Target, a dinitrogenase iron-molybdenum cofactor biosynthesis domain-containing protein from Archaeoglobus fulgidus: MRVAMPILDQKDGLRVAPHFGKARRFYILDLESGKSSVVEIPEAEKGRGRMIAEILREKGVSVVVCRNIGEGALERLKEAGIEVRKTDKSNPDDAVEDLRV

Starting binder, a nanobody (VHH): QVQLQESGGGLVQAGDSLRLSCTTSGSTLPFGAMGWFRQAPGEEREFGASISLTGYTKYADSVKGRFTISRDNAKNTVYLQMNSLKAEDTAVYYCAASERSRLRSLSDVDYWGQGTQVTVSS

Predicted complex (target, then binder):
């Protein structure tokens, strides 16, 4: 299972970004191998949710964990076969912990 | 069954460096957190350092700045680089793992290693 989270870098580690559609980077974690990567999202004036959904699909992402997401982006992720899980956690380890159990 | 195996302990002089390793086996998934506790003679086992699956680290104040924890999830291995060693660092060092992301107290630990002796002489 590959999980993606929109992220912000902070000096003590990664944080789950407050808004899915505004994130410039996504952290991708393979829960089975523990391998991870960061994907940069190109700037776009329109269709950012669609662009993110396509990028994440190409990376083999099956689940997005995020704090806030707009209806359009949610629909694009569902169309790409990507499950969306909402969290109130800003710590990425806490945000994915329920998926691990 | 899950097993943790430490290596790299030994006898060194104050000011020296030492690197501990801990390899896991018997687990199908990476642990949510891994770390190191230590126990000096006559003392309780105490937290040293931990690292989460996403790389978030914590250190006891007594080792902060001198010790660095890292992990290689693909190898199921955690490392402790110990620099500027002091006599007070003499202890048995235990590898610890948790299925959850929190690893700060004895009650957080799901699996322990056998321990490796680190002795720092003046």
């Amino acid at each position: 299972m590959r999980v993606a989270m929109p992220i912000l870098d902070q000096k003590d580690g990664l944080r789950v970004a407050p808004h899915f559609g505004k994130a410039r980077r996504f952290y991708i974690l393979d829960l089975e191998s523990g391998k991870s990567s960061v994907v940069e999202i190109p700037e776009a004036e329109k269709g950012r949710g669609r662009m993110i959904a396509e990028i994440l699909r190409e990376k083999g992402v099956s689940v997005v964990v995020c704090r806030n997401i707009g209806e359009g982006a949610l629909e694009r992720l569902k169309e790409a076969g990507i499950e969306v899980r909402k969290t109130d956690k800003s710590n990425p380890d806490d945000a994915v912990e329920d998926l691990r159990v | 069954q899950v097993q943790l195996q430490e290596s790299g302990g030994g006898l060194v002089q104050a000011g020296d460096s030492l690197r501990l390793s801990c390899t896991t086996s018997g687990s199908t998934l990476p642990f949510g957190a891994m770390g190191w506790f230590r126990q000096a003679p006559g003392e309780e086992r105490e937290f040293g350092a931990s690292i989460s699956l996403t790389g978030y680290t914590k250190y006891a104040d007594s080792v902060k700045g001198r010790f660095t924890i890292s992990r290689d999830n693909a190898k199921n291995t955690v490392y402790l680089q110990m620099n500027s060693l002091k006599a007070e660092d003499t202890a048995v060092y235990y590898c610890a793992a948790s299925e959850r992301s929190r690893l700060r107290s004895l009650s957080d630990v799901d699996y322990w290693g056998q321990g490796t002796q680190v002795t720092v002489s003046s």

The target site combines strand residues (M5, L14, Y27, L29, D30, G34, K35), loop residues (M1, L31, E32, S33) and helical residues (P92, D93, D94, V96, E97, R100). At the start, the binder's CDR1 touches target E32 and R100, CDR2 reaches target D12, Y27, L29 and D93, and CDR3 meets target D93, D94 and E97.

All structures and outcomes here come from computer prediction, and real binding may differ. Numbering runs sequentially along each chain, without an antibody numbering scheme. Mutations are always in the binder, and each mutant is compared with the reference, the best design so far.

What do G32H in CDR1 and T54F in CDR2 do to the starting design?

Result: Predicted affinity falls. Binder G32 only grazes target R100, while T54 rests against target Y27 and hydrogen-bonds to target D93 through both side chain and backbone. Phenylalanine lacks threonine's hydroxyl, but the mutant has no reliable pose, so neither mutation can be singled out.

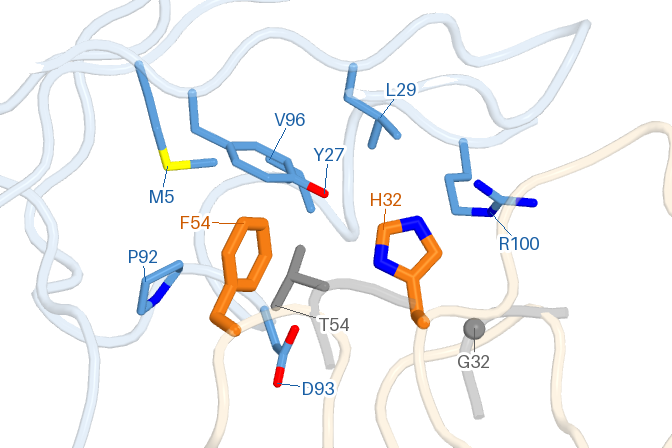
T54F and G32H near target Y27, D93 and R100, with old side chains gray, new ones orange and target residues blue. The close-ups each come from a single predicted structure, whose polar contacts are dashed; the description keeps to bonds found in a majority of the models.

How does T54F fare with E99D in CDR3?

Result: This mutant underperforms in silico. Binder E99 has only a marginal contact with target R100, and aspartate keeps its charge on a shorter side chain. The model cannot place the mutant with confidence, leaving the cause open.

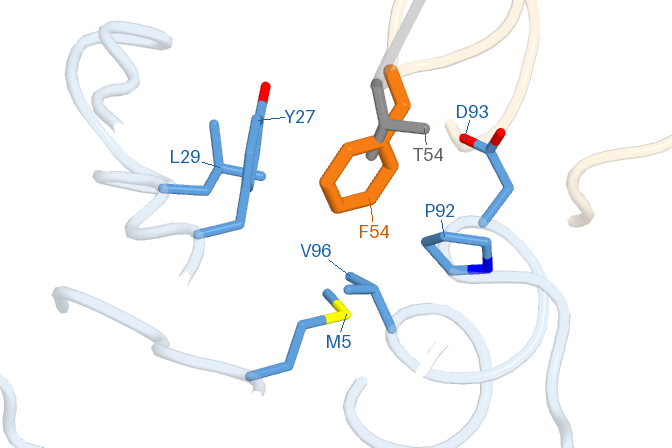
T54F among target M5, Y27, L29, P92, D93 and V96.

What happens with P30Q in CDR1 and E99Y in CDR3?

Result: Predicted affinity rises sharply, and this mutant becomes the reference. Binder P30 has a backbone hydrogen bond to target R100. Q30 instead pairs backbone to backbone with target L31, bonds to the backbone of target S33, and lies against target S33 and G34. Proline has no backbone NH, so replacing it may enable this pairing.

The backbone of binder Y99 now bonds to target R100. Binder L29 also gains contact with target R100, and binder S101 with target E97, although binder R100 loses its salt bridge to that glutamate and Y56 leaves target D12. The two mutations share the credit.

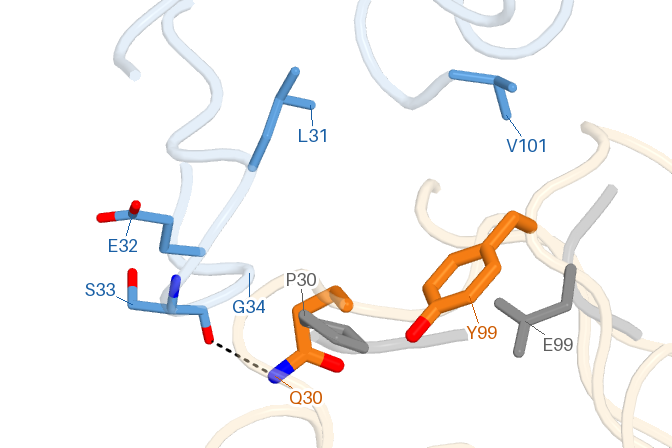
P30Q and E99Y with target L31, E32, S33, G34 and V101.

What about L53F in CDR2 with R100H and R102H in CDR3?

Result: The mutant is predicted to bind much worse. Binder F53 keeps leucine's contact with target L29 and reaches target G34 and R100, but loses the backbone bond to target D93. Binder H100 gains a hydrogen bond to target E97, whereas H102 gives up arginine's salt bridge to target D94. Binder Q30 and Y99 each lose a hydrogen bond too. The new contacts apparently cannot offset these losses.

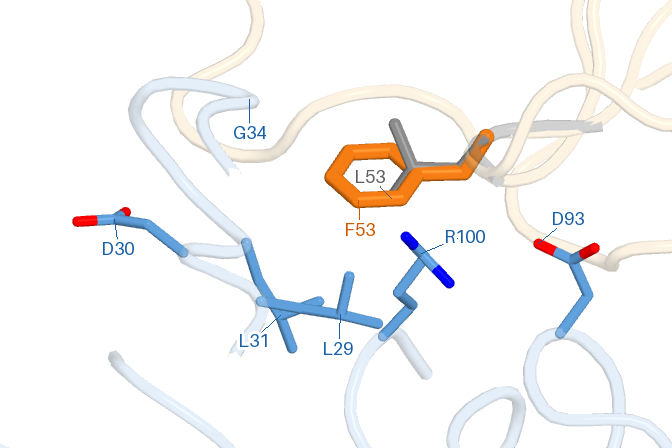
L53F beside target L29, L31, G34, D93 and R100.

How do T28V, L53G and R100G, one in each CDR, compare?

Result: Predicted affinity drops steeply. Binder T28 and R100 have only faint target contacts in the reference, but L53 leans on target L29. Glycine removes that hydrophobic side chain and may loosen the loops, though no dependable pose is available to confirm it.

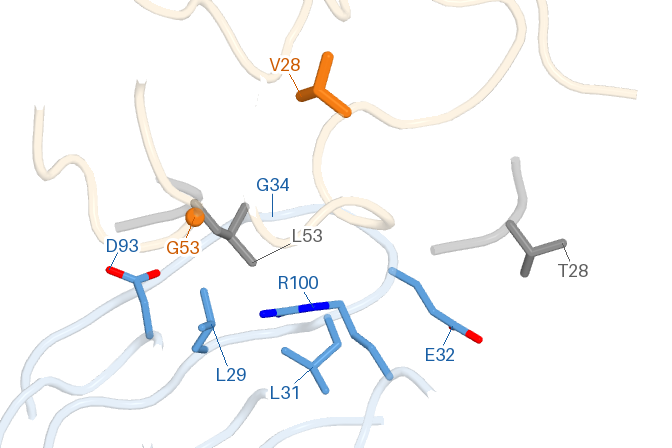
L53G and T28V, overlaid on the reference pose, near target L29, E32 and D93.

What follows from Q30A, T54V and R102G?

Result: The mutant underperforms badly in silico. Binder A30 pairs with the backbones of target L31 and E32 but loses glutamine's contacts with target S33 and G34. V54 still touches target Y27 and D93, yet has no hydroxyl to bond to the aspartate. G102 forfeits the salt bridge to target D94, and L53 loses its backbone bond to target D93. Weaker polar anchoring plausibly outweighs a new bond from binder Y56 to target L14.

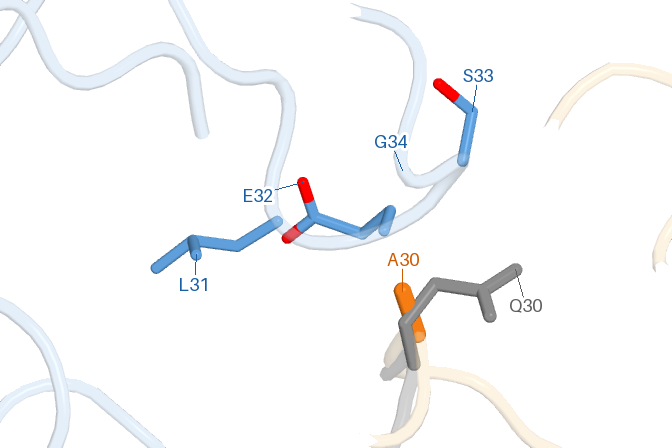
Q30A alongside target L31, E32, S33 and G34.

What is the effect of T54F with S101K in CDR3?

Result: It is predicted to bind far worse. Binder S101 sits against target D93 and E97 and hydrogen-bonds to target D94 and E97. Lysine complements their charge but may be too long for this spot, and F54 removes a hydroxyl as well. The pose is too uncertain to separate these effects.

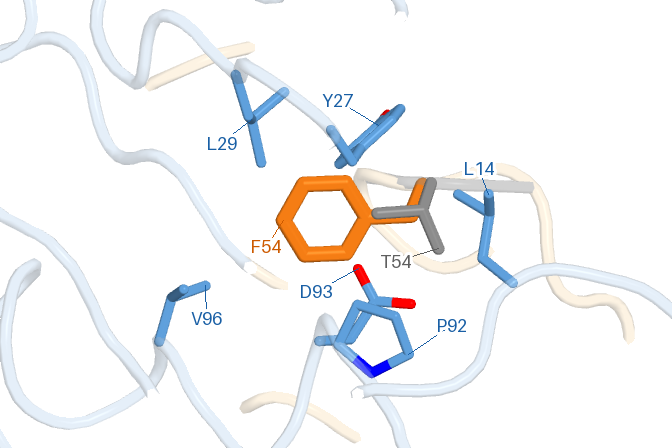
T54F, overlaid on the reference pose, near target Y27, L29 and D93.

And T54F with L29S in CDR1?

Result: Predicted affinity falls a long way, and no clear pose emerges. Binder L29 nestles against target L31, E32 and R100. Small, polar serine would probably cover little of that surface, though F54 may also contribute.

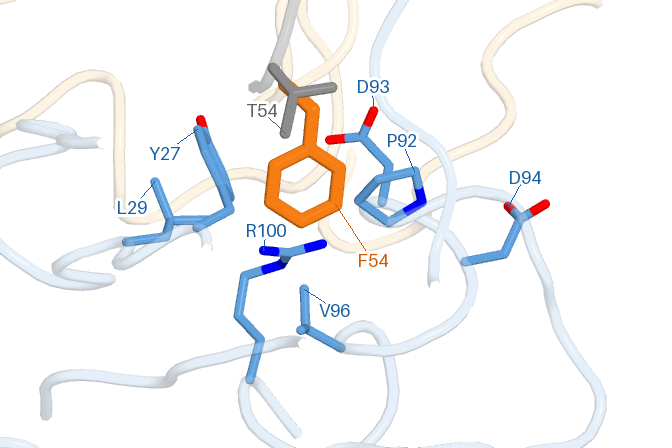
T54F, superimposed on the reference pose, with target Y27, P92, D93 and V96.

What do Y56T in CDR2 and Y99D in CDR3 change?

Result: The mutant is predicted to bind worse. Binder position 56 still only brushes target D93, and D99 keeps the backbone bond to target R100. The losses lie nearby: binder S101 has less contact with target E97, and R102 loses its salt bridge to target D94. This suggests an indirect shift in CDR3.

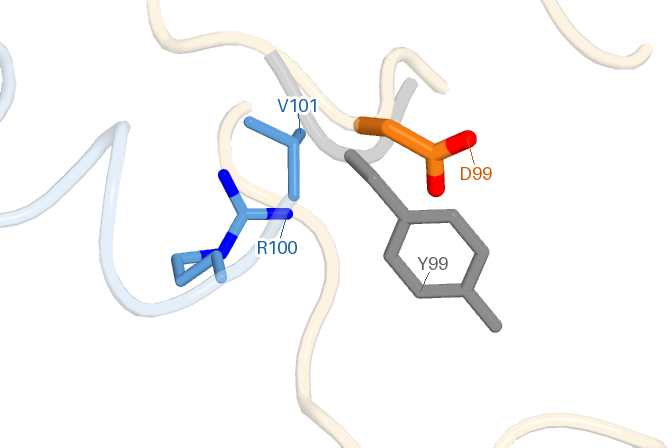
Y99D beside target R100 and V101.

How does the combination of T28S, G32Y and Y99W perform?

Result: It underperforms by a wide margin in silico. Binder T28 and G32 hardly meet the target, and Y99 bonds to target R100 through its backbone. Larger rings at 32 and 99 might crowd that arginine, but the mutant's placement is too uncertain to tell.

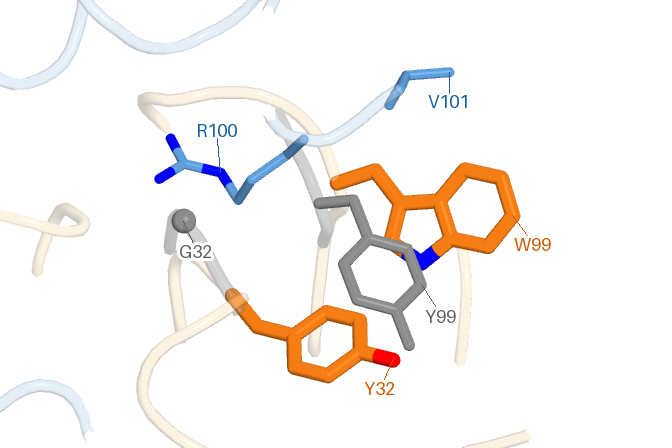
Y99W and G32Y, overlaid on the reference pose, near target R100 and V101.

What happens when T28R and L29Y in CDR1 accompany T54F?

Result: Predicted affinity rises, and this mutant is the new reference. Where threonine barely reaches target E32, binder R28 forms a salt bridge. Y29 keeps leucine's contacts with target L31, E32 and R100 and adds target M1. F54 gives up the side-chain bond to target D93 but keeps the backbone one, and its ring fits among target M5, Y27, L29, P92, D93 and V96, a largely hydrophobic patch.

Binder Q30 moves from target S33 toward L31, and binder R100 regains its salt bridge to target E97. Every earlier mutant with T54F underperforms, so its value seems to depend on the accompanying residues, and no single mutation can be credited.

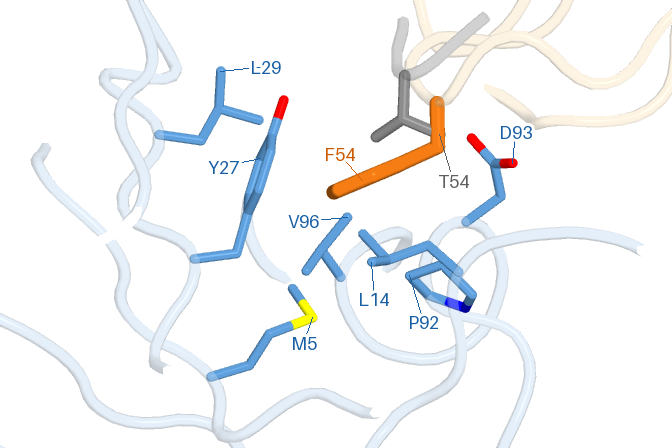
T54F among target M5, L14, Y27, L29, P92, D93 and V96.

What do Q30P, G32L and F54S do to this reference?

Result: Predicted affinity plunges, with no trustworthy pose. Proline at binder position 30 cannot donate a backbone hydrogen bond to target L31, and serine cannot cover the patch under F54. Leucine also adds bulk where binder G32 skirts target D93 and R100. Any of these could contribute.

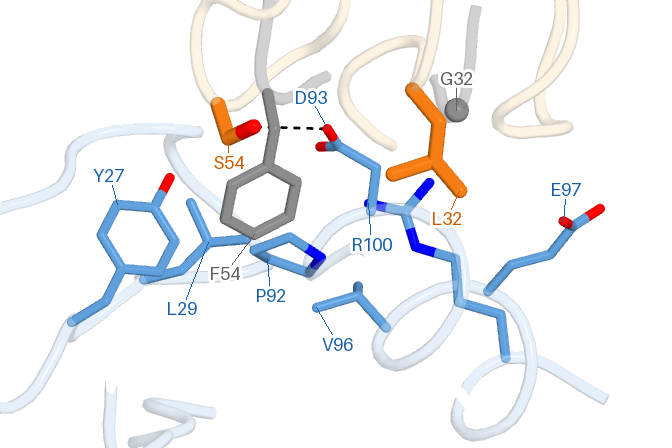
F54S and G32L with target Y27, L29, D93, V96 and R100.

What about Q30A, F31P and G32L, all in CDR1?

Result: This mutant is predicted to bind much worse. Alanine removes the glutamine side chain that lies along target L31 and G34. Binder F31 has no lasting target contact, but proline there and leucine in place of G32 could distort the loop. Without a settled pose, that remains conjecture.

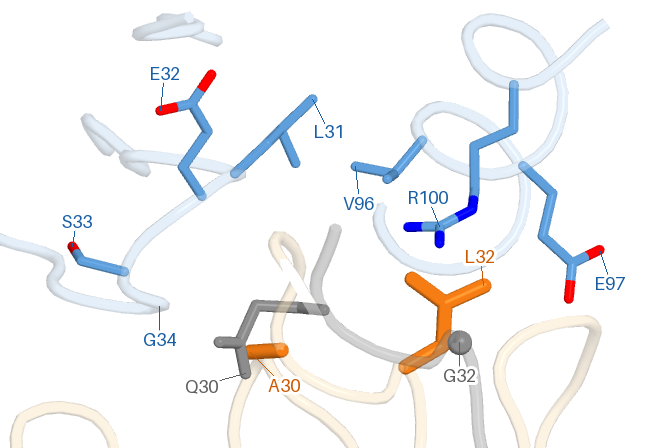
Q30A and G32L near target L31, E32, G34, E97 and R100.

How does F54S fare with Y99L?

Result: It strongly underperforms in silico. Binder S54 hydrogen-bonds to target D93 through side chain and backbone, but all of the ring's packing disappears. L99 retains the backbone bond to target R100, while Q30 slips off target L31 and G34 and L53 loses its bond to target D93. The vacated hydrophobic patch is a likely cause, though Y99L may share responsibility.

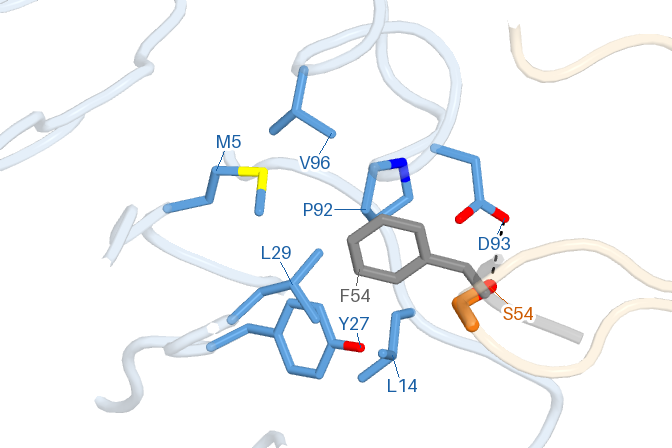
F54S amid target M5, Y27, L29, P92, D93 and V96.

What comes of Y29D, Q30E and F54M?

Result: Predicted affinity falls heavily, and the pose is unresolved. Binder Y29 and Q30 both contact target E32, so acids there may be repelled. Methionine stays hydrophobic but lacks the flat ring that F54 sets beside target Y27.

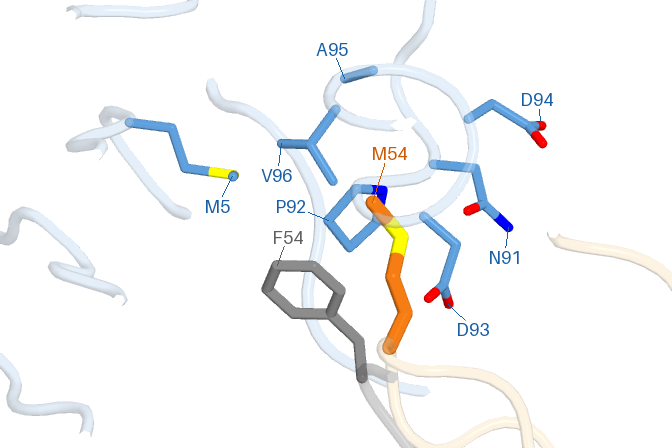
F54M, overlaid on the reference pose, near target M5, P92, D93 and V96.

What is the outcome of R28K, G32D and Y99L?

Result: The mutant is predicted to bind far worse. Lysine keeps the charge that binder R28 offers target E32, but with less reach. D32 puts an acid near target D93, and L99 removes an aromatic ring. No firm pose shows which matters most.

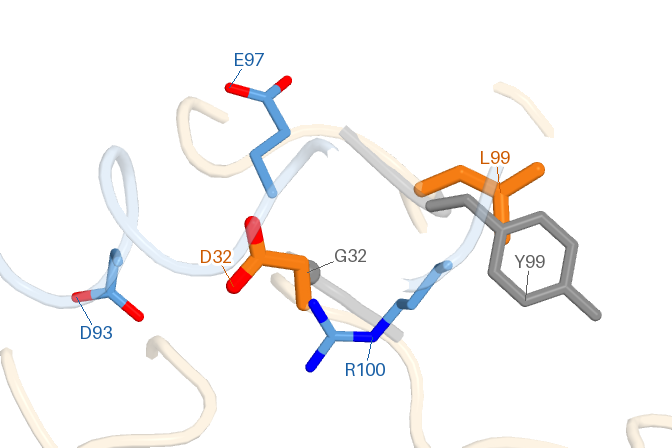
G32D and Y99L with target D93, E97 and R100.

How does R28K perform alongside L53A?

Result: Predicted affinity is much lower. Binder K28 loses the salt bridge and only skims target L31 and E32, suggesting that charge alone is insufficient. A53 keeps the backbone bond to target D93 but no longer reaches target L29. Binder Q30 and Y99 also lose contacts, despite a new bond from Q30 to target R100. Both shorter side chains may weaken the fit.

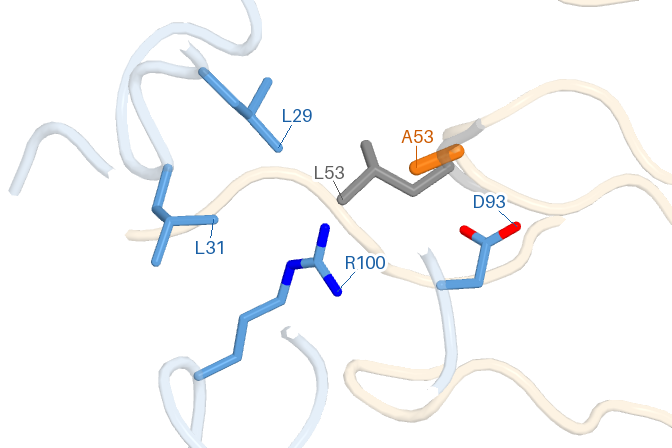
L53A beside target L29, L31, D93 and R100.

What do F54V and Y56Q do together in CDR2?

Result: The pair underperforms severely in silico. Binder Y56 scarcely touches target D93, whereas F54 spans the hydrophobic patch. Valine is probably too small to do the same, although the model gives no convincing pose to check.

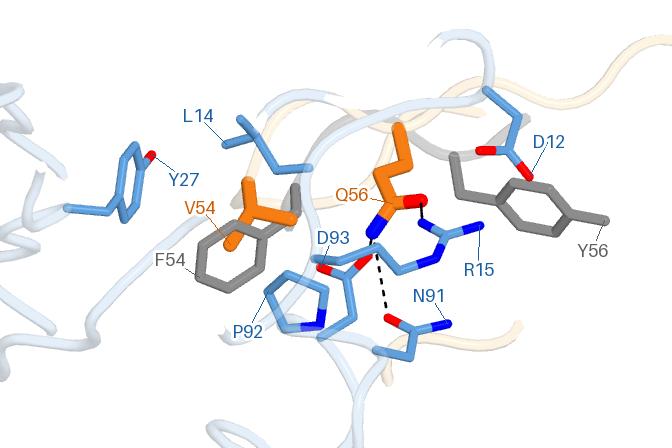
F54V and Y56Q near target D12, L14, Y27, P92 and D93.

What happens with Q30R and Y99R?

Result: Predicted binding is far weaker, and the mutant's position is uncertain. Arginine may disturb the fit of binder Q30 along target L31 and G34. At binder position 99, whose backbone bonds to target R100, it could bring like charges together.

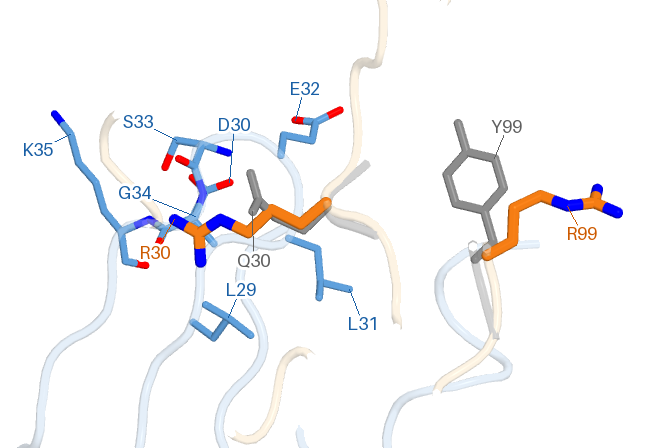
Q30R and Y99R, overlaid on the reference pose, with target L31, E32, S33 and G34.

The best design overall carries T28R, L29Y, P30Q, T54F and E99Y. It has a confidently modelled interface and is predicted to bind far better than the start.

Its sequence: QVQLQESGGGLVQAGDSLRLSCTTSGSRYQFGAMGWFRQAPGEEREFGASISLFGYTKYADSVKGRFTISRDNAKNTVYLQMNSLKAEDTAVYYCAASYRSRLRSLSDVDYWGQGTQVTVSS

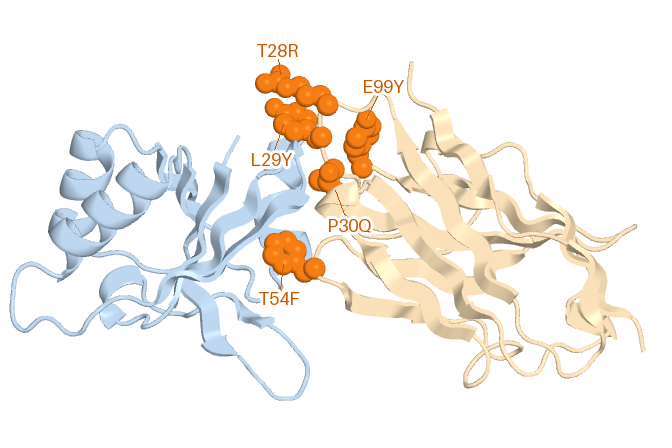
The final complex, with the target pale blue, the binder pale orange and side chains that differ from the start as orange spheres.

What does this target want from a binder?

In CDR1, the predictions favor arginine at 28 for target E32, tyrosine at 29 against target M1, L31 and R100, and glutamine at 30, whose backbone pairs with target L31. In CDR2 with that CDR1, they favor phenylalanine at 54 on the patch around target Y27, L29 and V96, leucine at 53 against target L29, and hydrogen bonds from binder positions 52 to 54 to target D93. In CDR3, they favor tyrosine at 99, bonded through its backbone to target R100, with arginine at 100 and serine at 101 engaging target E97.

The predictions disfavor shrinking binder positions 28, 29, 53 or 54, proline at 30, acids facing target E32, and replacing glycine at 32. Because every mutant combines several mutations, these preferences are best supported as a set.